Minibinder variants against a probable molybdenum cofactor guanylyltransferase

The binder covers an arginine-rich surface of helices and adjoining loops on the probable molybdenum cofactor guanylyltransferase of Opitutus terrae. It meets this positive patch with its second and third helices and the loop that follows them. All structures and binding effects described here are computed, not measured.

Target sequence: MSANASALAGAVLAGGESRRMGRDKARLRLRGETLAQRQVRVLREAGAEPVVIVRRAEQRMSVRAVEQVCDEFVGAGPLAGVQAALKAAAAAGARWIAVLAVDMPAIEAAWFGDLRRACRKGKGAVVRHADGFEPLAAIYPINALATAERRLRRGERSMQRFVAALVRQRKMRVVALPEEERWRVANWNRPEDRDRERRKHA

Starting binder: MSKKLLKLLSDFDISNFKSEAEAEKYLDDADKEAEKLKKENPKDKKAQDVAEAAKKFLTFLEDNYEYDKLGEHDELDKELKSMLVDIIKALK

Computed backbone of the complex, before any changes:
Amino acid sequence: MSANASALAGAVLAGGESRRMGRDKARLRLRGETLAQRQVRVLREAGAEPVVIVRRAEQRMSVRAVEQVCDEFVGAGPLAGVQAALKAAAAAGARWIAVLAVDMPAIEAAWFGDLRRACRKGKGAVVRHADGFEPLAAIYPINALATAERRLRRGERSMQRFVAALVRQRKMRVVALPEEERWRVANWNRPEDRDRERRKHA
Amino acid sequence: MSKKLLKLLSDFDISNFKSEAEAEKYLDDADKEAEKLKKENPKDKKAQDVAEAAKKFLTFLEDNYEYDKLGEHDELDKELKSMLVDIIKALK
């Protein structure tokens, strides 16, 4: 087995439609680093190697010493990002890929530690709460690539249905998230969401 | 032109899947043929509509087939076969 092959790779999903705040969310800063830099650090702390940034071709990203890959299915939303992440992880010889959206700044390495313990051969792990799965802070097995590509070719872009299909295919294990921990998956959709997160971590 | 897709759909029976690998292969093969029909006939509205209907059938199968319950899908099979009636007619 190659000394360069890690069982767990990582991907930061930076390619969403990200102009809600008048600029690219991946370049917003929290505590002296960009969100993209933060998410790379989190995935590395969780033991993921290699870690890539998945972006749209037109995005400008300046994150030193981090490989960047572009969506293959242009304009197909976060499932396109997950497909690109899976493809990069497979090329690196990984068995799983930890994905993390740029706009989830409360996620820490322990989150992926918990998910990693739930993974099995050919099975990733995803959190479920009352409103559904958390597909953009999850670990996918490499064998999820075929399902992602089939659904993208059909124009089926729903992340919730993608994860549900993986569960039915026995490719994902489901981990329950207690309601009191819902703050961990909050998205930054507005400046006030960022201010709320700063107060929690002050 | 669409003989492979017609055969895949006409032969469909959920009991043919003896393993997860067989279900995966069916989905892959049928998806490729549906996309081929669409790409090879870009200005043929009937071919476009048939390819779209096949994609909906494949999505419904994928969304509802439970890989750990082989042999327990009689009602799903009936519903899937009912979706195929008009698709098969259009492909012939």

The binder has 92 residues, so higher numbers always belong to the target. At the start, binder Glu24, Asp28, Asp31, Glu62 and Asp63 form salt bridges within the cluster of Arg150, Arg151 and Arg154, while Glu20, Glu66 and Asp68 pair with Arg168 or Arg170. Each variant makes substitutions in the reference, the best binder so far, and is compared with it.

1. Q: What does Glu40→Lys + Tyr67→Phe + His73→Gln do? A: Predicted binding is about the same, so the start remains the reference. Positions 40 and 73 have no lasting target contact before or after. Phe67 loses the tyrosine's backbone hydrogen bond to Arg168 and its packing against Gln169, which suggests that these contacts are dispensable here.

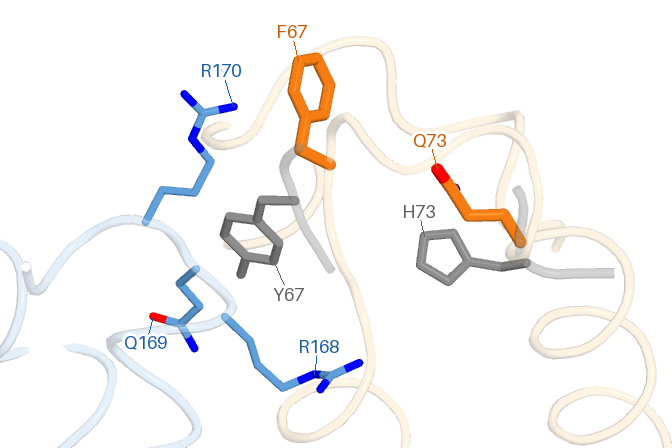
Tyr67→Phe + His73→Gln with target Arg168, Gln169 and Arg170; old side chains are gray, new ones orange and target residues blue. Only one of the repeated predictions is pictured each time, with dashes for its possible hydrogen bonds; the discussion ignores those that don't recur across predictions.

2. Q: How does Glu24→Tyr + Asp28→Tyr + Lys55→Tyr fare? A: It comes out far behind in the prediction. In the reference, both acids pair with Arg150, Glu24 also pairs with Lys171, and Lys55 hydrogen-bonds to the Arg153 backbone. The variant has no reliable placement, plausibly because bulky neutral rings cannot replace the charge pairing.

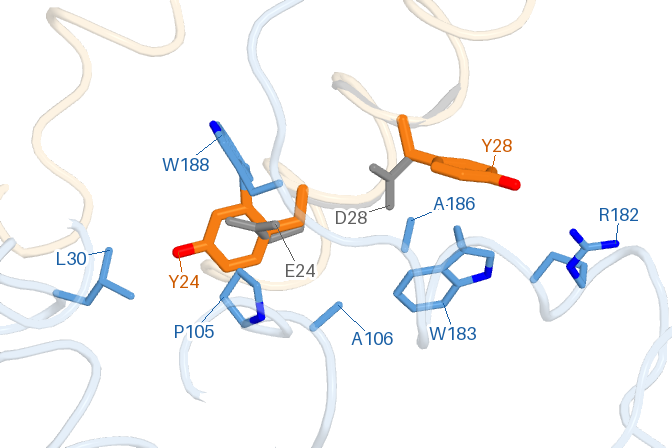
Glu24→Tyr + Asp28→Tyr, reference superimposed, with target Arg182, Trp183 and Trp188.

3. Q: What follows from Asp63→Asn + Asp68→Tyr? A: The variant is predicted to bind much worse. It gives up the charges that pair Asp63 with Arg151 and Asp68 with Arg170, and its position on the target becomes uncertain. Either loss could be responsible.

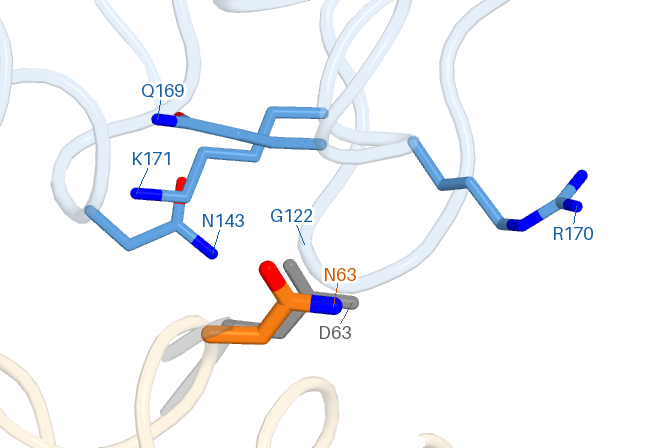
Asp63→Asn, reference superimposed, with target Gln169, Arg170 and Lys171.

4. Q: What is the effect of Tyr65→Val? A: It is predicted to stabilize the complex, and this variant becomes the reference. Tyrosine and the smaller valine both merely graze Arg168 from the binder's loop, so the contacts do not explain the gain.

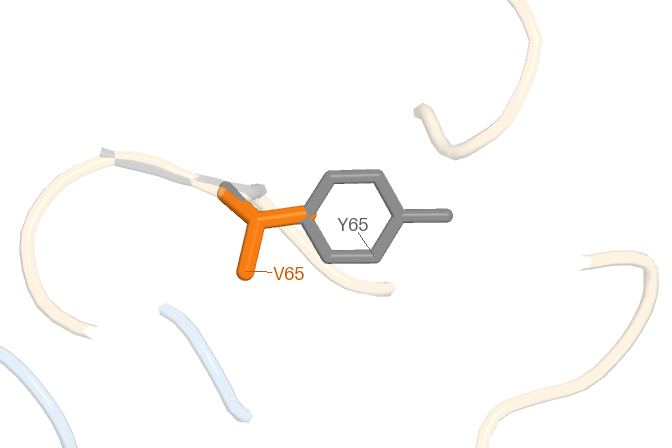
Tyr65→Val, with no target residue near enough to draw.

5. Q: How does Leu27→Glu + Thr59→Trp compare? A: The pair is predicted to destabilize the complex greatly. Leu27 rests against Arg150 in the reference, while Thr59 hydrogen-bonds to Arg154 and touches Glu156. No dependable arrangement emerges for the variant. Tryptophan may be too large here, though its effect is not separated from the glutamate's.

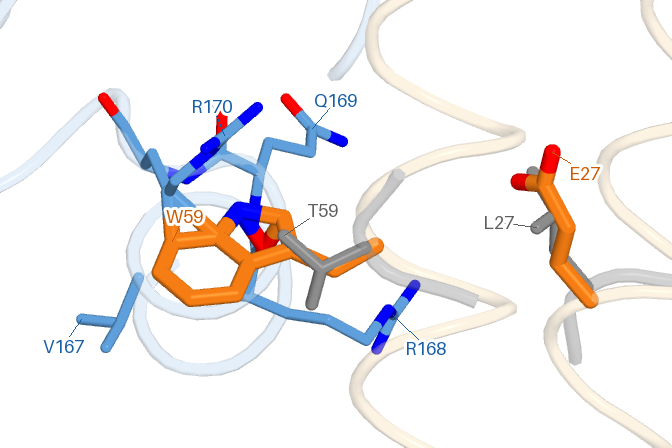
Leu27→Glu + Thr59→Trp, reference superimposed, with target Arg168, Gln169 and Arg170.

6. Q: What happens with Glu35→Val + Lys55→Phe? A: The variant is predicted to bind better, and both substitutions are carried forward. On helix 2, Val35 packs against Arg153, which the glutamate only brushed. On helix 3, Phe55 keeps the lysine's contact with Arg154 without its positive charge. Asp31 also gains a salt bridge to Arg153 and stops packing against Arg154. Added packing and reduced repulsion may both contribute.

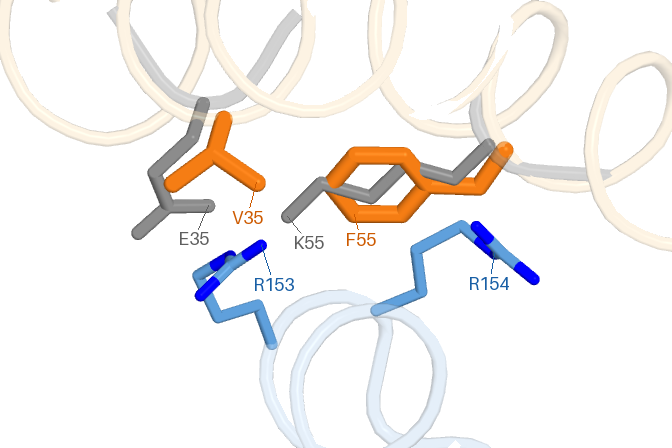
Glu35→Val + Lys55→Phe with target Arg153 and Arg154.

7. Q: What does Asp31→Asn + Val65→Ile do? A: It comes out about level in the prediction and is not kept. Asn31 replaces salt bridges to Arg153 and Arg154 with hydrogen bonds to Arg154 and the Arg150 backbone, while Ile65 stays at the fringe. Position 31 apparently can do without a charge.

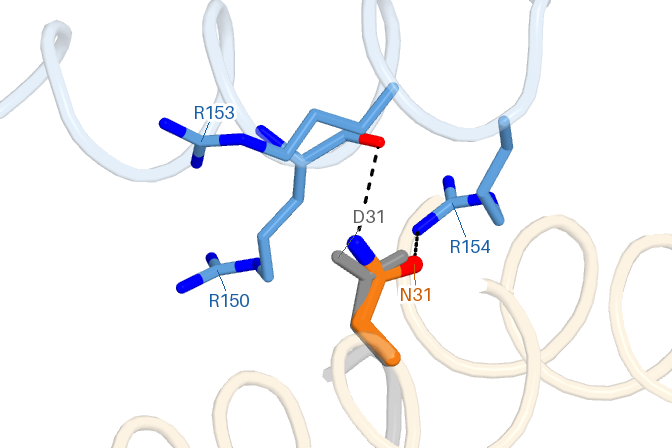
Asp31→Asn with target Arg150, Arg153 and Arg154.

8. Q: Where does Glu20→Tyr + Tyr67→Gln rank? A: The prediction puts it far behind. Tyr20 trades the salt bridge with Arg170 for a hydrogen bond and packing with Gln169. Gln67 only skims the stretch from Arg168 to Arg170, where the tyrosine packed and made a backbone hydrogen bond. Together these changes may loosen this end of the interface.

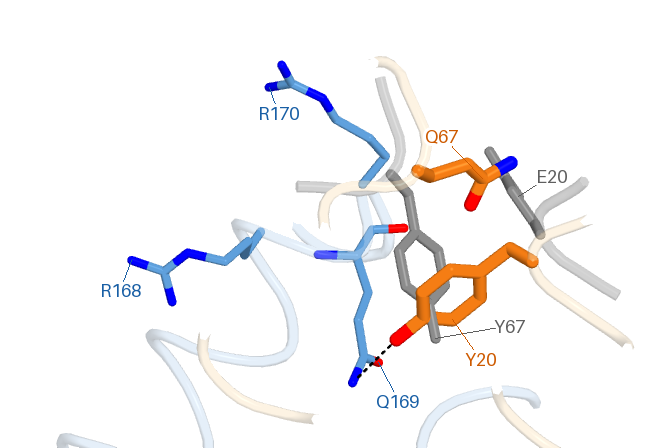
Glu20→Tyr + Tyr67→Gln with target Arg168, Gln169 and Arg170.

9. Q: What comes of Leu27→Lys + Asp31→Asn + Asp74→Lys? A: This variant is predicted to bind far worse. The binder sits differently: positions 27 and 31 leave Arg150, with Lys27 now against the like-charged Arg120 and Asn31 hydrogen-bonded to Arg117. Position 74 has no lasting contact in either model. Added positive charge probably suits the original patch poorly.

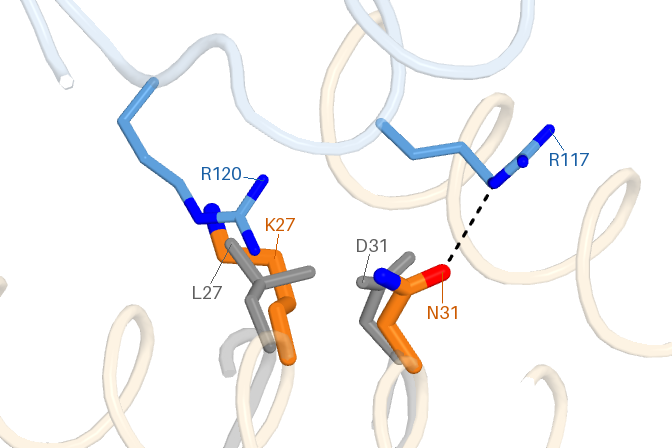
Leu27→Lys + Asp31→Asn, reference superimposed, with target Arg117 and Arg120.

10. Q: How does Glu20→Asp + Asp28→Thr + Asp31→Thr fare? A: It comes out ahead in the prediction and becomes the reference. Asp20 retains the salt bridge to Arg170, and Thr28 holds Arg150 by a hydrogen bond in place of a salt bridge. Thr31 gives up charge pairing with Arg153 and Arg154, but lies against Arg150 and Arg154 and hydrogen-bonds to the latter. Threonine's methyl and hydroxyl may suit arginine's hydrocarbon stem and polar tip, although no single substitution can take the credit.

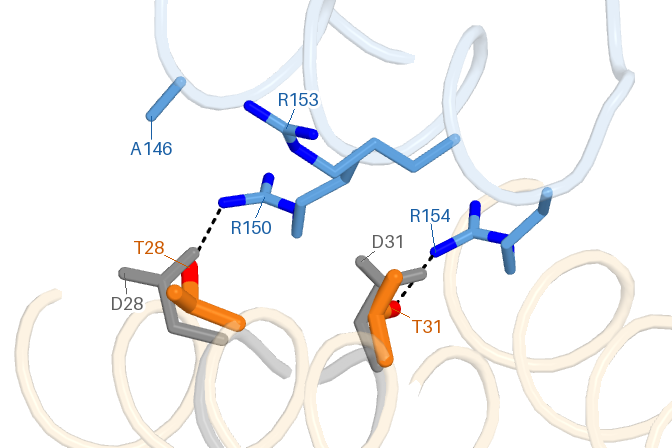
Asp28→Thr + Asp31→Thr with target Ala146, Arg150, Arg153 and Arg154.

11. Q: What is the effect of Thr31→Trp + Thr59→Gly? A: A large destabilization of the complex is predicted. Both threonines hydrogen-bond to Arg154 in the reference, and the variant cannot be placed with confidence. Tryptophan may crowd the site, while glycine removes a side chain and may weaken helix 3.

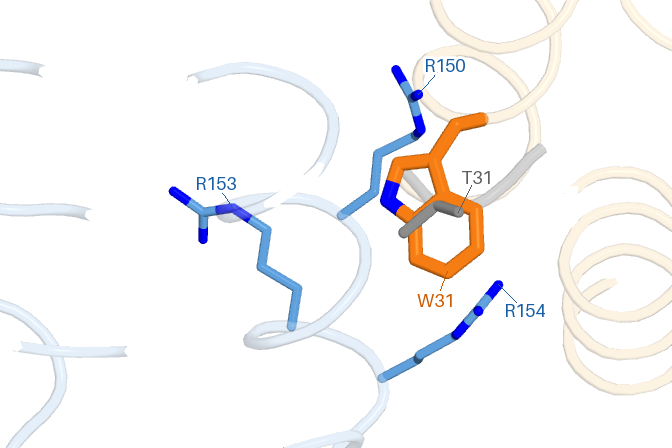
Thr31→Trp with target Arg150, Arg153 and Arg154.

12. Q: What happens with Thr59→Gln + Asp63→Lys + Tyr67→Asn? A: Predicted binding is much worse, with no well-defined complex. Asp63 pairs with Arg151 and Arg161 in the reference, so lysine likely turns attraction into repulsion. Disturbing Thr59 at Arg154 and Tyr67 at Gln169 may add to the cost.

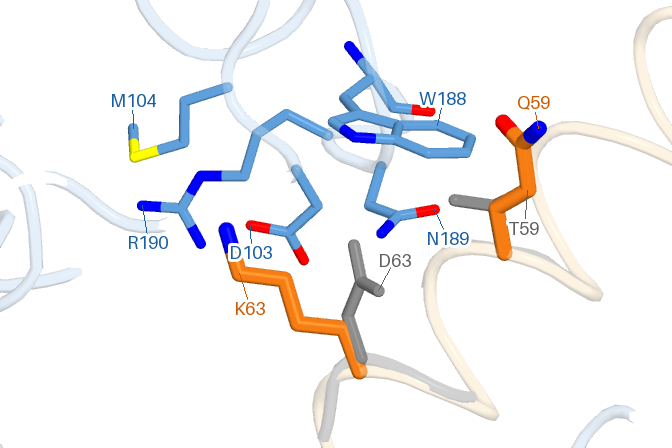
Thr59→Gln + Asp63→Lys, reference superimposed, with target Asp103, Trp188 and Arg190.

13. Q: How does Thr28→Asp + Ala53→Gly + Glu66→Asp compare? A: The prediction is essentially unchanged, and the reference stays. Asp28 restores the salt bridge to Arg150, the shorter Asp66 scarcely reaches Arg168, and position 53 has no steady contact either way. Position 28 seems to accept either an acid or a neutral hydrogen-bonding group.

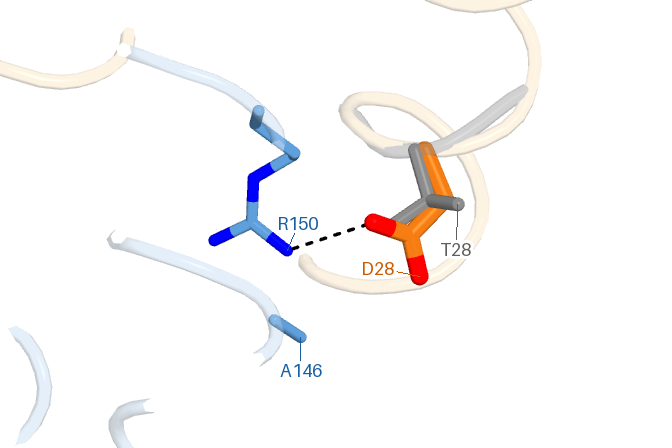
Thr28→Asp with target Ala146 and Arg150.

14. Q: What follows from Thr31→Gly + Tyr67→Thr? A: The variant falls far behind in the prediction. Gly31 loses touch with Arg150 and Arg154, and its neighbors Leu27, Thr28 and Val35 lose contacts too. Thr67 hydrogen-bonds to Arg170 instead of engaging Arg168 and Gln169. The losses along helix 2 suggest that Thr31 helps seat it.

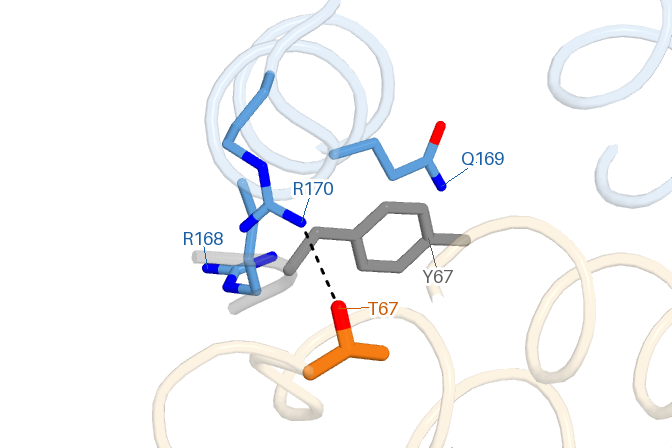
Tyr67→Thr with target Arg168, Gln169 and Arg170.

15. Q: What does Asp20→Leu + Asp68→Gln do? A: It is predicted to destabilize the complex severely. In the reference, Asp20 forms a salt bridge with Arg170 and Asp68 lies against the same arginine. With both neutralized, the binder finds no convincing position, hinting that Arg170 needs an acidic partner.

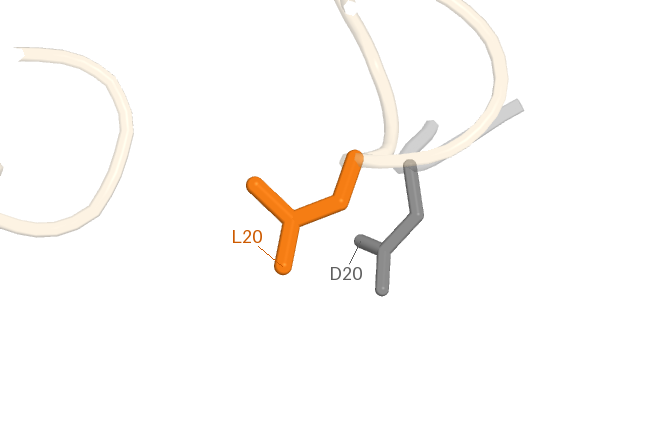
Asp20→Leu, reference superimposed, with no target residue near enough to draw.

16. Q: Where does Leu27→Gln + Thr28→Gln + Phe55→Thr rank? A: It roughly ties in the prediction and is not carried forward. Gln27 still packs against Arg150 and adds a hydrogen bond to Arg154, Gln28 keeps the hydrogen bond to Arg150, and Thr55 still touches Arg154. Preserving these contacts may matter more than the exact side chains.

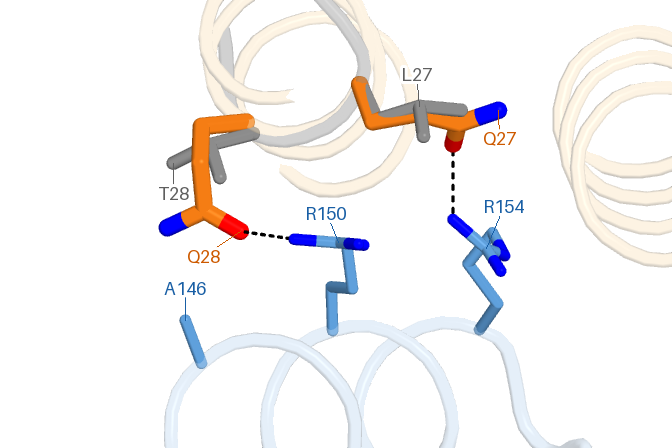
Leu27→Gln + Thr28→Gln with target Ala146, Arg150 and Arg154.

17. Q: What comes of Thr31→Tyr + Val35→Trp + Asn64→Trp? A: The variant is predicted to bind much worse, and its placement is unreliable. Compact Thr31 and Val35 fit against Arg150, Arg153 and Arg154 in the reference, while Asn64 hardly meets Arg168. Large rings may hold the helices apart from the target.

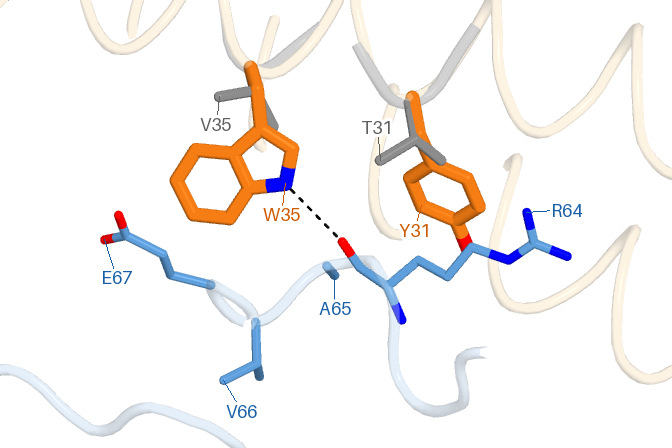
Thr31→Tyr + Val35→Trp, reference superimposed, with target Arg64, Ala65, Val66 and Glu67.

18. Q: How does Leu27→Trp + Thr59→Ser + Glu62→Tyr fare? A: It trails by a wide margin in the prediction, with no trustworthy binding geometry. In the reference, Glu62 pairs with Arg150, Arg151 and Arg154 and hydrogen-bonds to Gln169. Losing that hub is a likely cause, though altered packing at Arg150 by position 27 and at Glu156 by position 59 could contribute.

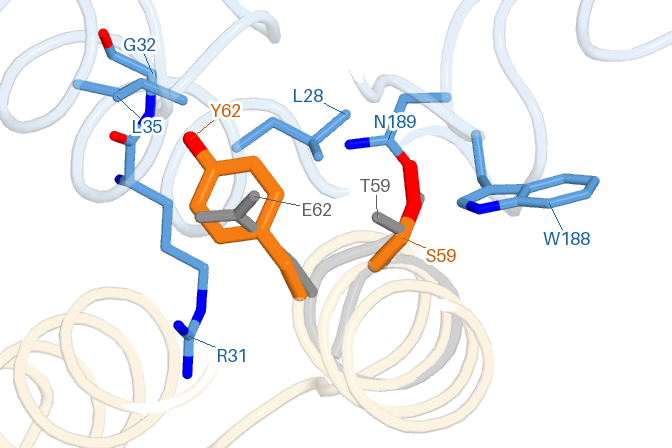
Thr59→Ser + Glu62→Tyr, reference superimposed, with target Arg31, Trp188 and Asn189.

19. Q: What is the effect of Leu27→Lys? A: This substitution alone is predicted to destabilize the complex greatly. Leucine lies against Arg150, whereas the lysine variant has no settled position. Since neutral glutamine is tolerated in variant 16, charge repulsion is a likelier cause than polarity.

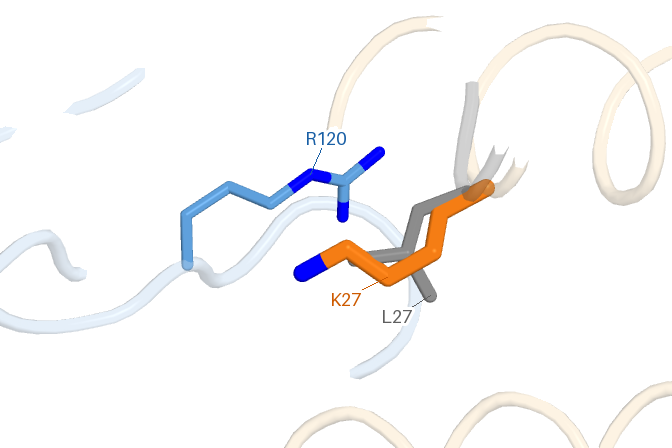
Leu27→Lys, reference superimposed, with target Arg120.

The best design overall is variant 10, which is predicted to bind far better than the start and has a confidently modelled interface. It carries Glu20→Asp + Asp28→Thr + Asp31→Thr + Glu35→Val + Lys55→Phe + Tyr65→Val.

Final binder: MSKKLLKLLSDFDISNFKSDAEAEKYLTDATKEAVKLKKENPKDKKAQDVAEAAFKFLTFLEDNVEYDKLGEHDELDKELKSMLVDIIKALK

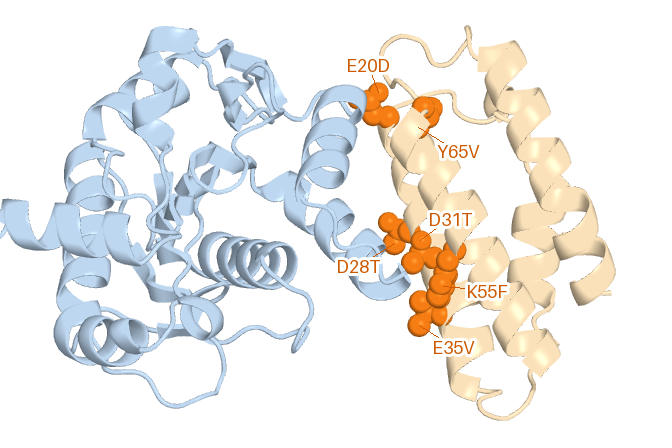
The final complex, with the target pale blue, the binder pale orange and side chains that differ from the start as orange spheres.

Against this target, the predictions favor acidic anchors combined with close packing along the arginines. The binder's anchors are Glu62 amid Arg150, Arg151 and Arg154, Asp63 at Arg151 and Arg161, Glu24 at Arg150 and Lys171, and an acid at position 20 facing Arg170. Between them, the favored side chains are uncharged at 27, hydrogen-bonding at 28, and small and polar at 31 and 59. Val35 and a neutral residue at 55 complete the packing, and valine is preferred to tyrosine at 65 for unclear reasons.

The predictions disfavor positive charge facing the arginines, most clearly at position 27. They also weigh against removing the acidic anchors and against glycine or large aromatic rings at 31 and 59, although that evidence comes from combined substitutions.